# Side-chain substitutions at a nanobody interface

The target was the periplasmic substrate-binding protein of an ABC transporter from Rhodoplanes sp. Z2-YC6860.

Target sequence: MFSSRGIIMAGNLNVMASVAFKGLLERFEPEFRQSTGFVFAPVYAPAGTVVKRIRTGATADVVVVTPETMKLLIDEGLAMAGSERNIATSVVGVAVRTGAPRPKIATPDDVRTALIAAKSVAYTDPSTGAASGVHFVQLLERFGIADAVKAKAKLGDGGPVAEFVARGEAEIAIQQLCEHMLVPGVDVVGPLPDELNKTTVFTAGVTRSAAAPDEGAALIKLLLAPHVRAAMPSHGLTPV

Starting nanobody, numbered sequentially: EVQLVESGGGLVQAGGSLRLSCVASGITSSLGFVAWYRQPPGNERDWVATIVGSRTVYADSVKGRFTVSRDNAKNTLYLQMNSLEPEDTATYYCWDALRRIWGQGTLVTVSS

Folding the sequences together gives this model.
């Protein structure tokens, strides 16, 4: 006989994560809820925005950011030292609207030429601390075309920038491959060449302010479980 | 329409080798992100390997025995399987992460 008081309101696990993890978290939330009674309350933001929000008093139980950002949070006493685990990696890729001509991106010269020729380029504002945006601006400087591309830029705040491309607001999008895959209506051309690319590591950790630190640790354990790791390539992530 | 077709499966004795192919048709550019999966009889699909650009990543159970490669001129991905074990018996699938398309699969049976 089940009492009506036997249904305990499930907690919300507050997760601040790179949008790179949106697909993976959504897929595994039903399992997390079944095992813990908690659901995710995600906020998707770039690593620099996560740091800023946590510094100014925003609460989270778990953050999924880069190792450098995680180190900043730990050094400032905002994340629990020893809770951090590397989860997955990703690479930067190129997306265009479905059916649009696909630029050649096989060589650095191909990429430089494509960026010069594009009428508009969408990428994440590097001031947000997003790994792909920071990396891309460094590439533009190496190519000597930063001013030209910035003049035709469509800057994102941390969401999937291929959405600008799907809506016809930009011609080319530059972001992590896994983030392009979240967006219907785009073709992903492929990854940037190895000479130009950068592997981004995503690190999960429990915050000092966590209201549910045990459930935060349970999420990190779930992300490292063999069956979740097996699913990661299907979300454009490579398990560590 | 884009299609992936796996081939090269068959019966092989333990310790043997087999090379699987995944040919893309209806595509105008090379595959950018592809993974190999396998489904043992009566089990879920397990990830085997991923190739993205010059990077390859393997499941621990196949590392050192399996190699993924790509022939861009033929729009073909390969899975070279060496030192096969009975536990490698499965239907093998390639998956195009960029187009979210699965192949039909090719059966590999490893006898002891």
């Amino acid at each position: 006989m089940f009492s009506s008081r036997g249904i305990i309101m499930a907690g919300n696990l507050n997760v601040m994560a790179s949008v790179a993890f949106k697909g993976l978290l959504e897929r595994f939330e039903p399992e997390f809820r079944q095992s813990t009674g908690f659901v995710f309350a995600p906020v998707y933001a770039p690593a620099g925005t996560v740091v800023k929000r946590i510094r100014t008093g925003a609460t989270a139980d778990v953050v999924v950011v880069t190792p450098e950002t995680m180190k900043l949070l730990i050094d400032e006493g905002l994340a629990m030292a020893g809770s951090e685990r590397n989860i997955a990696t990703s690479v930067v890729g190129v997306a265009v609207r479905t059916g649009a001509p696909r630029p050649k991106i096989a060589t650095p010269d191909d990429v430089r030429t494509a960026l010069i020729a594009a009428k508009s380029v969408a990428y994440t504002d590097p001031s947000t601390g997003a790994a792909s945006g920071v990396h891309f601006v460094q590439l533009l400087e190496r190519f000597g075309i930063a001013d030209a591309v910035k003049a035709k830029a469509k800057l994102g705040d941390g969401g999937p920038v291929a959405e600008f491309v799907a809506r016809g607001e930009a011609e080319i999008a530059i972001q992590q491959l896994c983030e392009h895959m979240l967006v219907p209506g785009v073709d992903v051309v492929g990854p940037l060449p190895d000479e130009l690319n950068k592997t981004t590591v995503f690190t999960a950790g429990v915050t000092r302010s966590a209201a549910a630190p045990d459930e935060g640790a349970a999420l990190i354990k779930l992300l490292l479980a063999p069956h979740v790791r097996a699913a990661m390539p299907s979300h454009g992530l490579t398990p560590v | 329409e884009v299609q992936l077709v796996e081939s090269g499966g068959g019966l092989v004795q333990a310790g043997g080798s087999l090379r699987l192919s995944c040919v893309a048709s209806g595509i105008t550019s090379s595959l950018g992100f592809v993974a190999w999966y396998r489904q043992p009889p009566g089990n879920e699909r397990d990830w085997v390997a991923t190739i993205v650009g010059s990077r390859t990543v393997y499941a621990d159970s196949v590392k050192g025995r399996f190699t993924v490669s790509r022939d861009n001129a033929k729009n073909t991905l390969y899975l070279q399987m060496n030192s096969l074990e009975p536990e490698d018996t499965a239907t093998y699938y390639c998956w195009d992460a960029l187009r979210r398309i699965w192949g039909q699969g090719t059966l590999v049976t490893v006898s002891s």

All structures and binding outcomes described here were computed, not measured.

## 1. Gly32Pro/Thr50Lys/Gly53Pro/Leu98Phe

Predicted affinity fell with Gly32Pro/Thr50Lys/Gly53Pro/Leu98Phe, so the starting design remained the baseline. Originally, the binder's Gly32 (CDR1) and Gly53 (CDR2) grazed target Pro191, Thr50 (CDR2) grazed Pro233, and Leu98 (CDR3) rested against Val188. The variant could not be placed reliably. Proline forbids many backbone conformations open to glycine, so the loops may have been distorted.

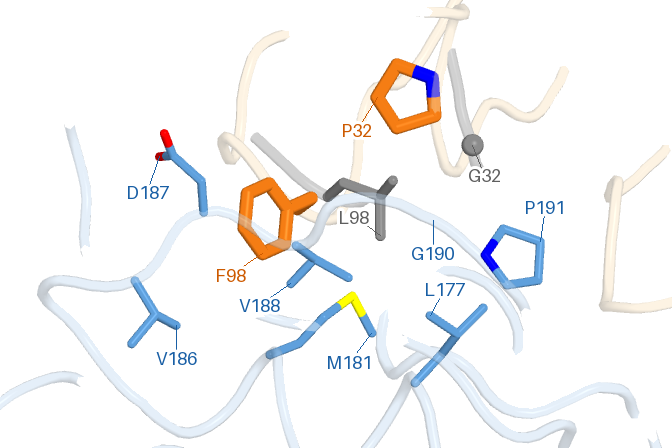
Leu98Phe and Gly32Pro are overlaid on the earlier pose, with old side chains gray, new ones orange, and target residues, including Val188 and Pro191, blue. In every panel, a dashed line is a polar contact in that particular model; the discussion ignores those that don't recur across predictions.

## 2. Ser29Ala/Val52Lys/Arg55His/Ala97Gly

Ser29Ala/Val52Lys/Arg55His/Ala97Gly underperformed in silico and was dropped. In the baseline, binder Ser29 and Arg55 hydrogen-bonded to target Arg102 and Thr199, respectively, while Val52 and Ala97 lay against target Pro191 and Met181. Removing a hydroxyl and putting a charge at a nonpolar contact could both have hurt, but no dependable pose was available to confirm this.

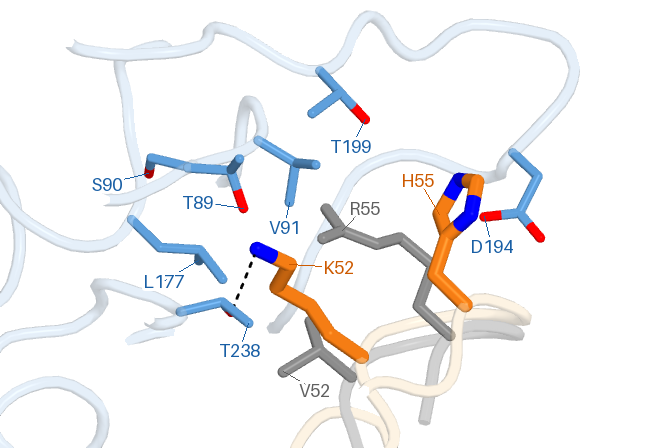
Val52Lys and Arg55His are shown with target Val91, Leu177 and Thr199.

## 3. Gly32Ile/Phe33His/Arg99His

Gly32Ile/Phe33His/Arg99His left predicted affinity about level, and the baseline stood. Binder Ile32 gained packing against the target strand at Gly190 and Pro191, and His99 removed a like-charge pairing with target Arg102. However, where Phe33 in CDR1 had covered target Leu177, Pro233 and Gly236, histidine reached only Gly236. Binder Trp47 and Trp95 also lost Pro233, so gains and losses may have cancelled.

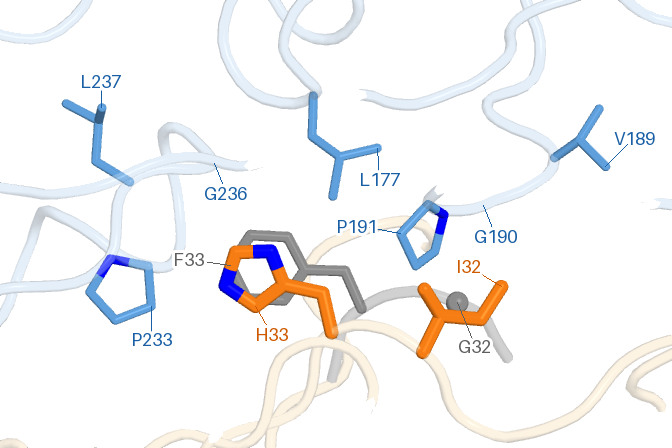
Phe33His and Gly32Ile are shown with target Leu177, Pro191, Pro233 and Gly236.

## 4. Gly32Val/Phe33Ile/Thr50Asp/Ser54Arg

The calculation was essentially indifferent to Gly32Val/Phe33Ile/Thr50Asp/Ser54Arg, which was not kept. These substitutions removed the binder's Phe33 ring and the CDR2 serine that had hydrogen-bonded to target Asp194. The new pose was uncertain, so contacts could not explain why this was tolerated.

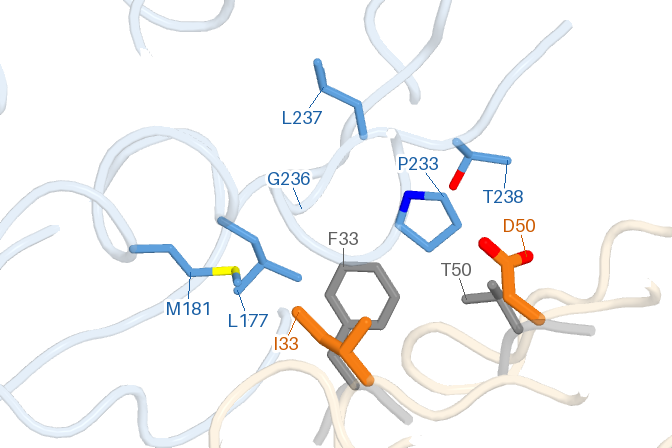
Phe33Ile and Thr50Asp are shown with target Leu177, Pro233 and Thr238.

## 5. Ser29Ala/Phe33Gly/Val52Ile/Ser54Asp

Predicted affinity was lower for Ser29Ala/Phe33Gly/Val52Ile/Ser54Asp, leaving the baseline unchanged. No trustworthy pose emerged. Plausibly, glycine could not replace the broad nonpolar surface of binder Phe33, and Asp54 brought a repelling charge toward target Asp194, the former serine's partner. Ala29 also lacked the hydroxyl for bonding to target Arg102.

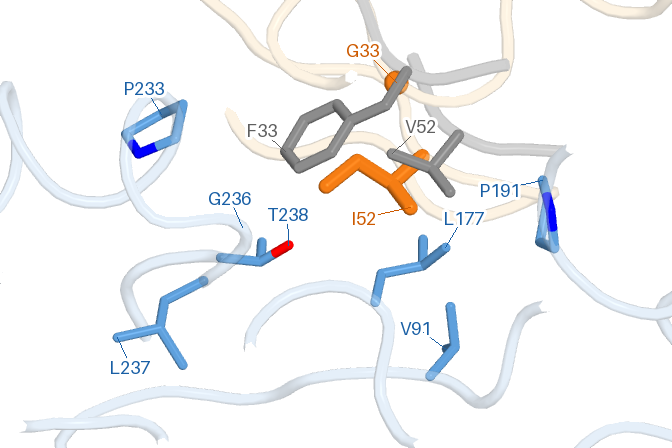
Val52Ile and Phe33Gly are shown with target Val91, Leu177, Pro191 and Pro233.

## 6. Gly32Phe/Ala35Lys/Trp95His

Gly32Phe/Ala35Lys/Trp95His was disfavored by the calculation and discarded. Binder Trp95, in CDR3, had leaned on the target's helical Pro233 and Ser234, with Ala35 just reaching Pro233. A smaller ring and a long, charged neighbor may have suited that patch poorly, although the variant's placement was too uncertain to tell.

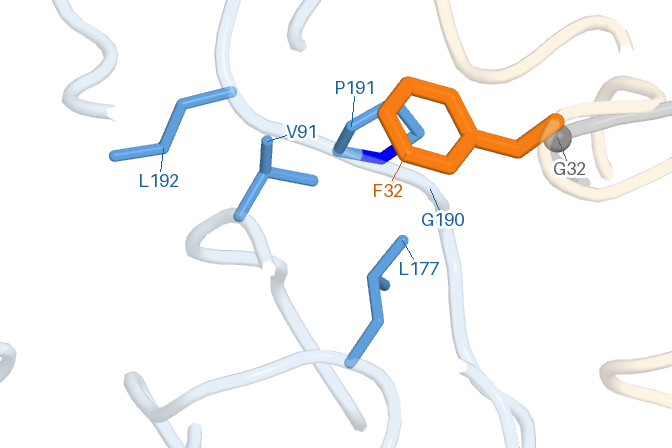
Gly32Phe is overlaid on the earlier pose, with target Leu177, Gly190 and Pro191.

## 7. Thr28Arg/Phe33Tyr/Arg55Ser/Val57Leu

With Thr28Arg/Phe33Tyr/Arg55Ser/Val57Leu, predicted affinity hardly moved, and the baseline stayed. Binder Tyr33 kept target Leu177 and Gly236, lost Pro233, and added hydrogen bonds to Thr238 and the Leu237 backbone. Ser55 gave up arginine's contacts with target Val91 and Thr199, perhaps offsetting those bonds. Leu57 met target Thr238 as valine had, and Arg28 found no lasting partner.

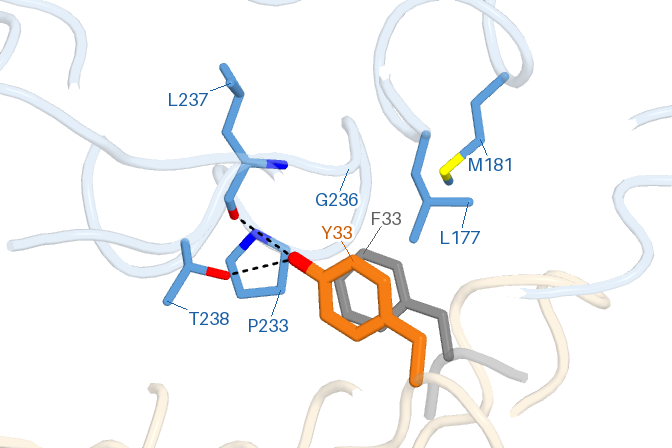
Phe33Tyr is shown with target Leu177, Gly236, Leu237 and Thr238.

## 8. Val52Ile/Arg55Lys

Val52Ile/Arg55Lys roughly matched the baseline in silico and was not adopted. The larger Ile52 extended the binder's packing from target Pro191 to Val91 and Leu177, while Lys55 preserved the Val91 contact and Thr199 hydrogen bond. Binder Ser54 lost its bond to target Asp194, which may have balanced the extra packing.

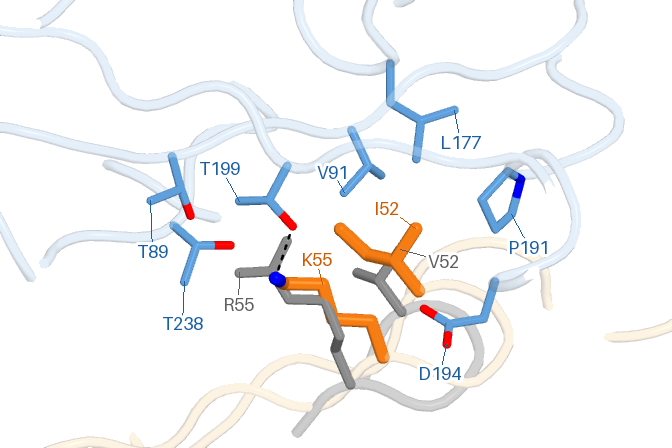
Arg55Lys and Val52Ile are shown with target Val91, Leu177, Pro191 and Thr199.

## 9. Gly53Asn/Arg55Tyr/Leu98Ala

Predicted affinity rose sharply with Gly53Asn/Arg55Tyr/Leu98Ala, which became the baseline. Binder Gly53 had only brushed target Pro191. Asn53 nestled against Pro191 and Asp194 and hydrogen-bonded to both Asp194 and the Leu192 backbone. Its short amide can donate and accept hydrogen bonds, a good match for exposed backbone beside a carboxylate.

Binder Tyr55 traded target Val91 and Thr199 for Thr238, which Thr50 now also contacted. Ala98 retained target Val188, and Trp47 lost target Pro233. Asn53 seemed the likeliest source of the gain, but this round did not isolate it.

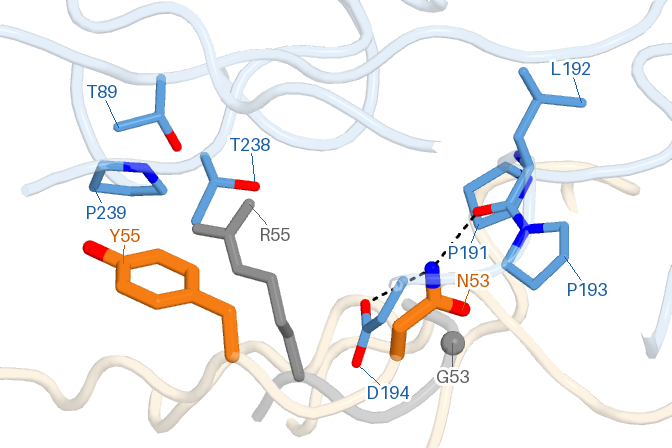
Gly53Asn and Arg55Tyr are shown with target Pro191, Leu192, Asp194 and Thr238.

## 10. Asn53His/Trp95Ser/Arg99Trp

Asn53His/Trp95Ser/Arg99Trp underperformed the new baseline in silico and was set aside. Binder His53 still bonded to target Asp194 but no longer to Leu192, and Ser95 lost tryptophan's light contact with target Pro233 and Ser234.

The pose shifted. Binder Trp99 bonded to the target backbone at Val188 and Val189, and Thr28 did so at Pro103, Ile105 and Ala106. Meanwhile, framework Tyr37 lost its hydrogen bond to the target's Ala230 backbone, and binder Ala35 and Thr50 left Pro233 and Thr238. The new bonds apparently did not repay these losses.

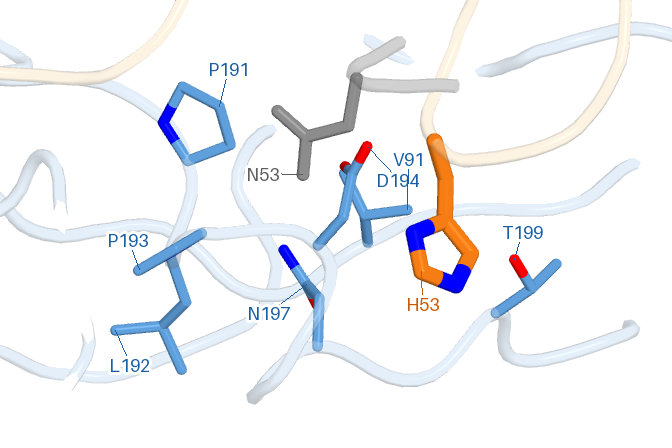
Asn53His is shown with target Val91, Leu192, Asp194 and Asn197.

## 11. Arg99Glu/Arg100Val

The CDR3 pair Arg99Glu/Arg100Val lowered predicted affinity and was not retained. Glu99 turned a like-charge encounter with target Arg102 into a salt bridge. However, Val100 lost arginine's hydrogen bond to the target's Ser234 backbone, and binder Ala98 slipped off Val188. Salt bridges must compete with water, so this one may have yielded too little to compensate.

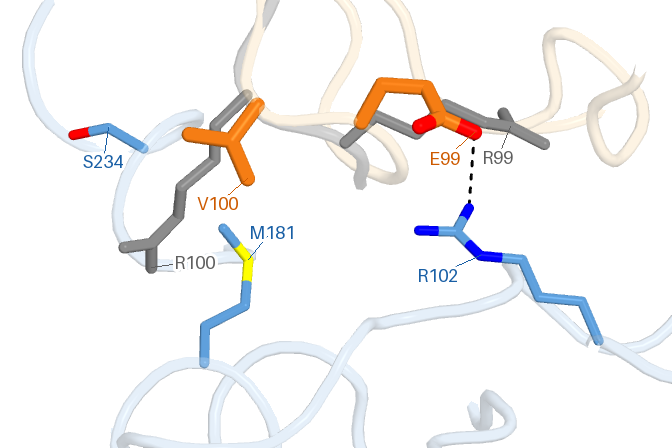
Arg99Glu and Arg100Val are shown with target Arg102, Met181 and Ser234.

## 12. Thr56Val/Ala98Ile

Thr56Val/Ala98Ile was favored by the calculation and carried forward. Binder Ala98 had reached only target Val188, whereas isoleucine spanned Val188 and Leu177, although Val52 lost its packing against target Pro191. Position 56, in CDR2, had no persistent target contact before or after. Fuller coverage of the hydrophobic patch by Ile98 was the simplest explanation, though an indirect effect of Val56 remained possible.

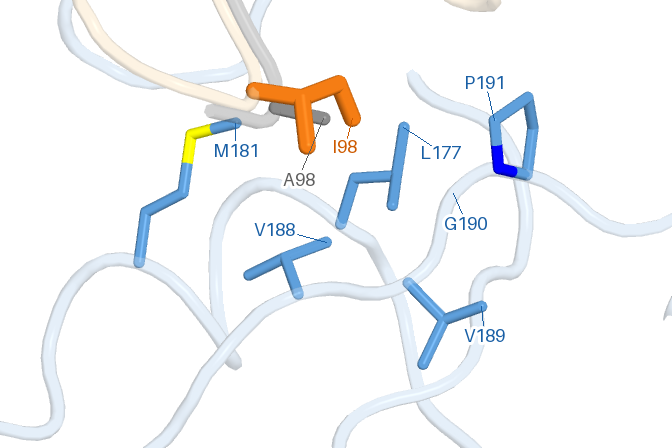
Ala98Ile is shown with target Leu177, Val188 and Gly190.

## 13. Thr28Asp/Gly32Lys/Tyr55Thr/Arg100Lys

Predicted affinity was higher with Thr28Asp/Gly32Lys/Tyr55Thr/Arg100Lys, and all four substitutions entered the baseline. Binder Lys32 lay against target Pro191, which glycine had merely skimmed, and Asp28 brought a complementary charge just within reach of target Arg102. Thr55 shed tyrosine's by now faint contacts, while Lys100 exchanged the bond to target Ser234 for a glancing contact with Met181. These mixed changes did not clearly explain the gain.

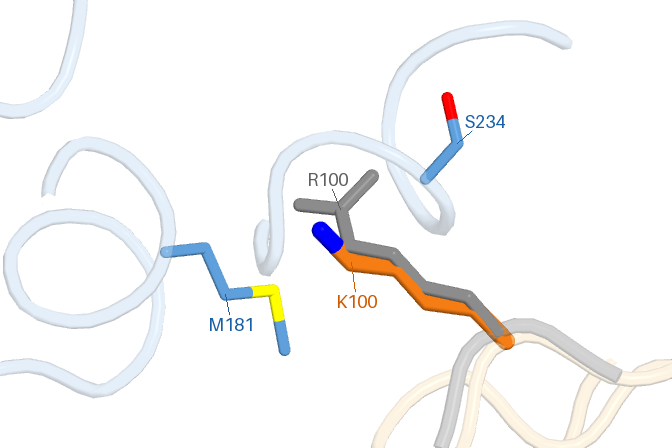
Arg100Lys is shown with target Met181 and Ser234.

## 14. Ala35Leu/Asn53Val

Predicted affinity fell steeply with Ala35Leu/Asn53Val, and the baseline was kept. Binder Val53 still sat against target Pro191 and Asp194, but its nonpolar side chain could form neither of asparagine's hydrogen bonds. The neighboring Ser54 backbone also lost its bond to Asp194. Leu35 contacted target Pro233 as alanine had, yet binder Tyr37 lost its packing against Ala230. Both the missing bonds and crowding by leucine may have contributed.

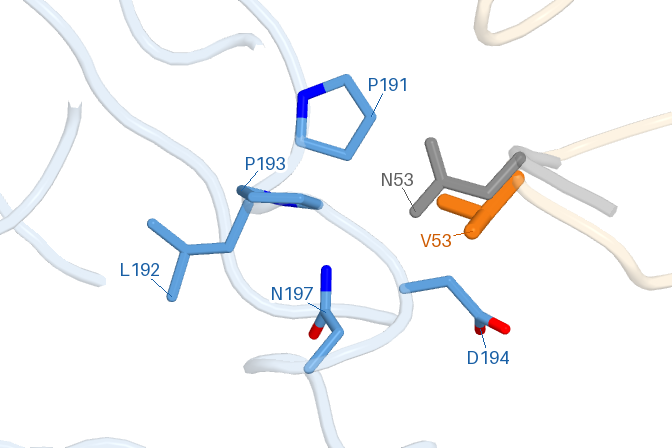
Asn53Val is shown with target Pro191, Leu192 and Asp194.

## The resulting design and its lessons

The best design came from round 13 and far outperformed the start in silico. It carried Thr28Asp/Gly32Lys/Gly53Asn/Arg55Thr/Thr56Val/Leu98Ile/Arg100Lys.

Final sequence: EVQLVESGGGLVQAGGSLRLSCVASGIDSSLKFVAWYRQPPGNERDWVATIVNSTVVYADSVKGRFTVSRDNAKNTLYLQMNSLEPEDTATYYCWDAIRKIWGQGTLVTVSS

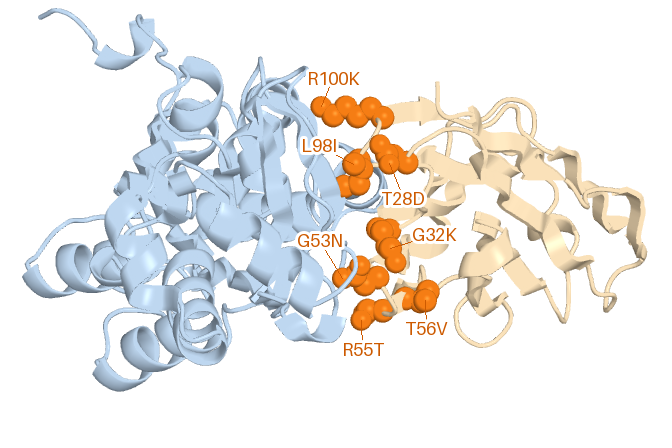
The final complex is shown with the target pale blue, the binder pale orange, and side chains that differ from the start as orange spheres.

The predictions favored a compact polar anchor in CDR2, with Asn53 bonding to target Leu192 and Asp194, supported by Ser54. Asparagine's arrival accompanied the largest gain and both replacements accompanied losses, though it was never changed alone.

Around that anchor, they favored nonpolar packing: binder Ile98 against target Leu177, Val188 and Gly190, Lys32 against Pro191, Val52 against Val91, and the Phe33 ring across Leu177, Pro233 and Gly236. Framework aromatics Tyr37 and Trp47 held target Ala230, the small Ala35 met Pro233, and binder Thr50 and Val57 covered Thr238. Position 55 needed no steady contact.

Disfavored combinations put prolines at binder positions 32 and 53, enlarged Ala35, stripped position 33 to glycine or shrank Trp95. Designs that gained a salt bridge or backbone bonds through position 99 while losing established contacts also fared worse. Overall, the predictions favored added packing that left the Asn53 hydrogen bonds intact.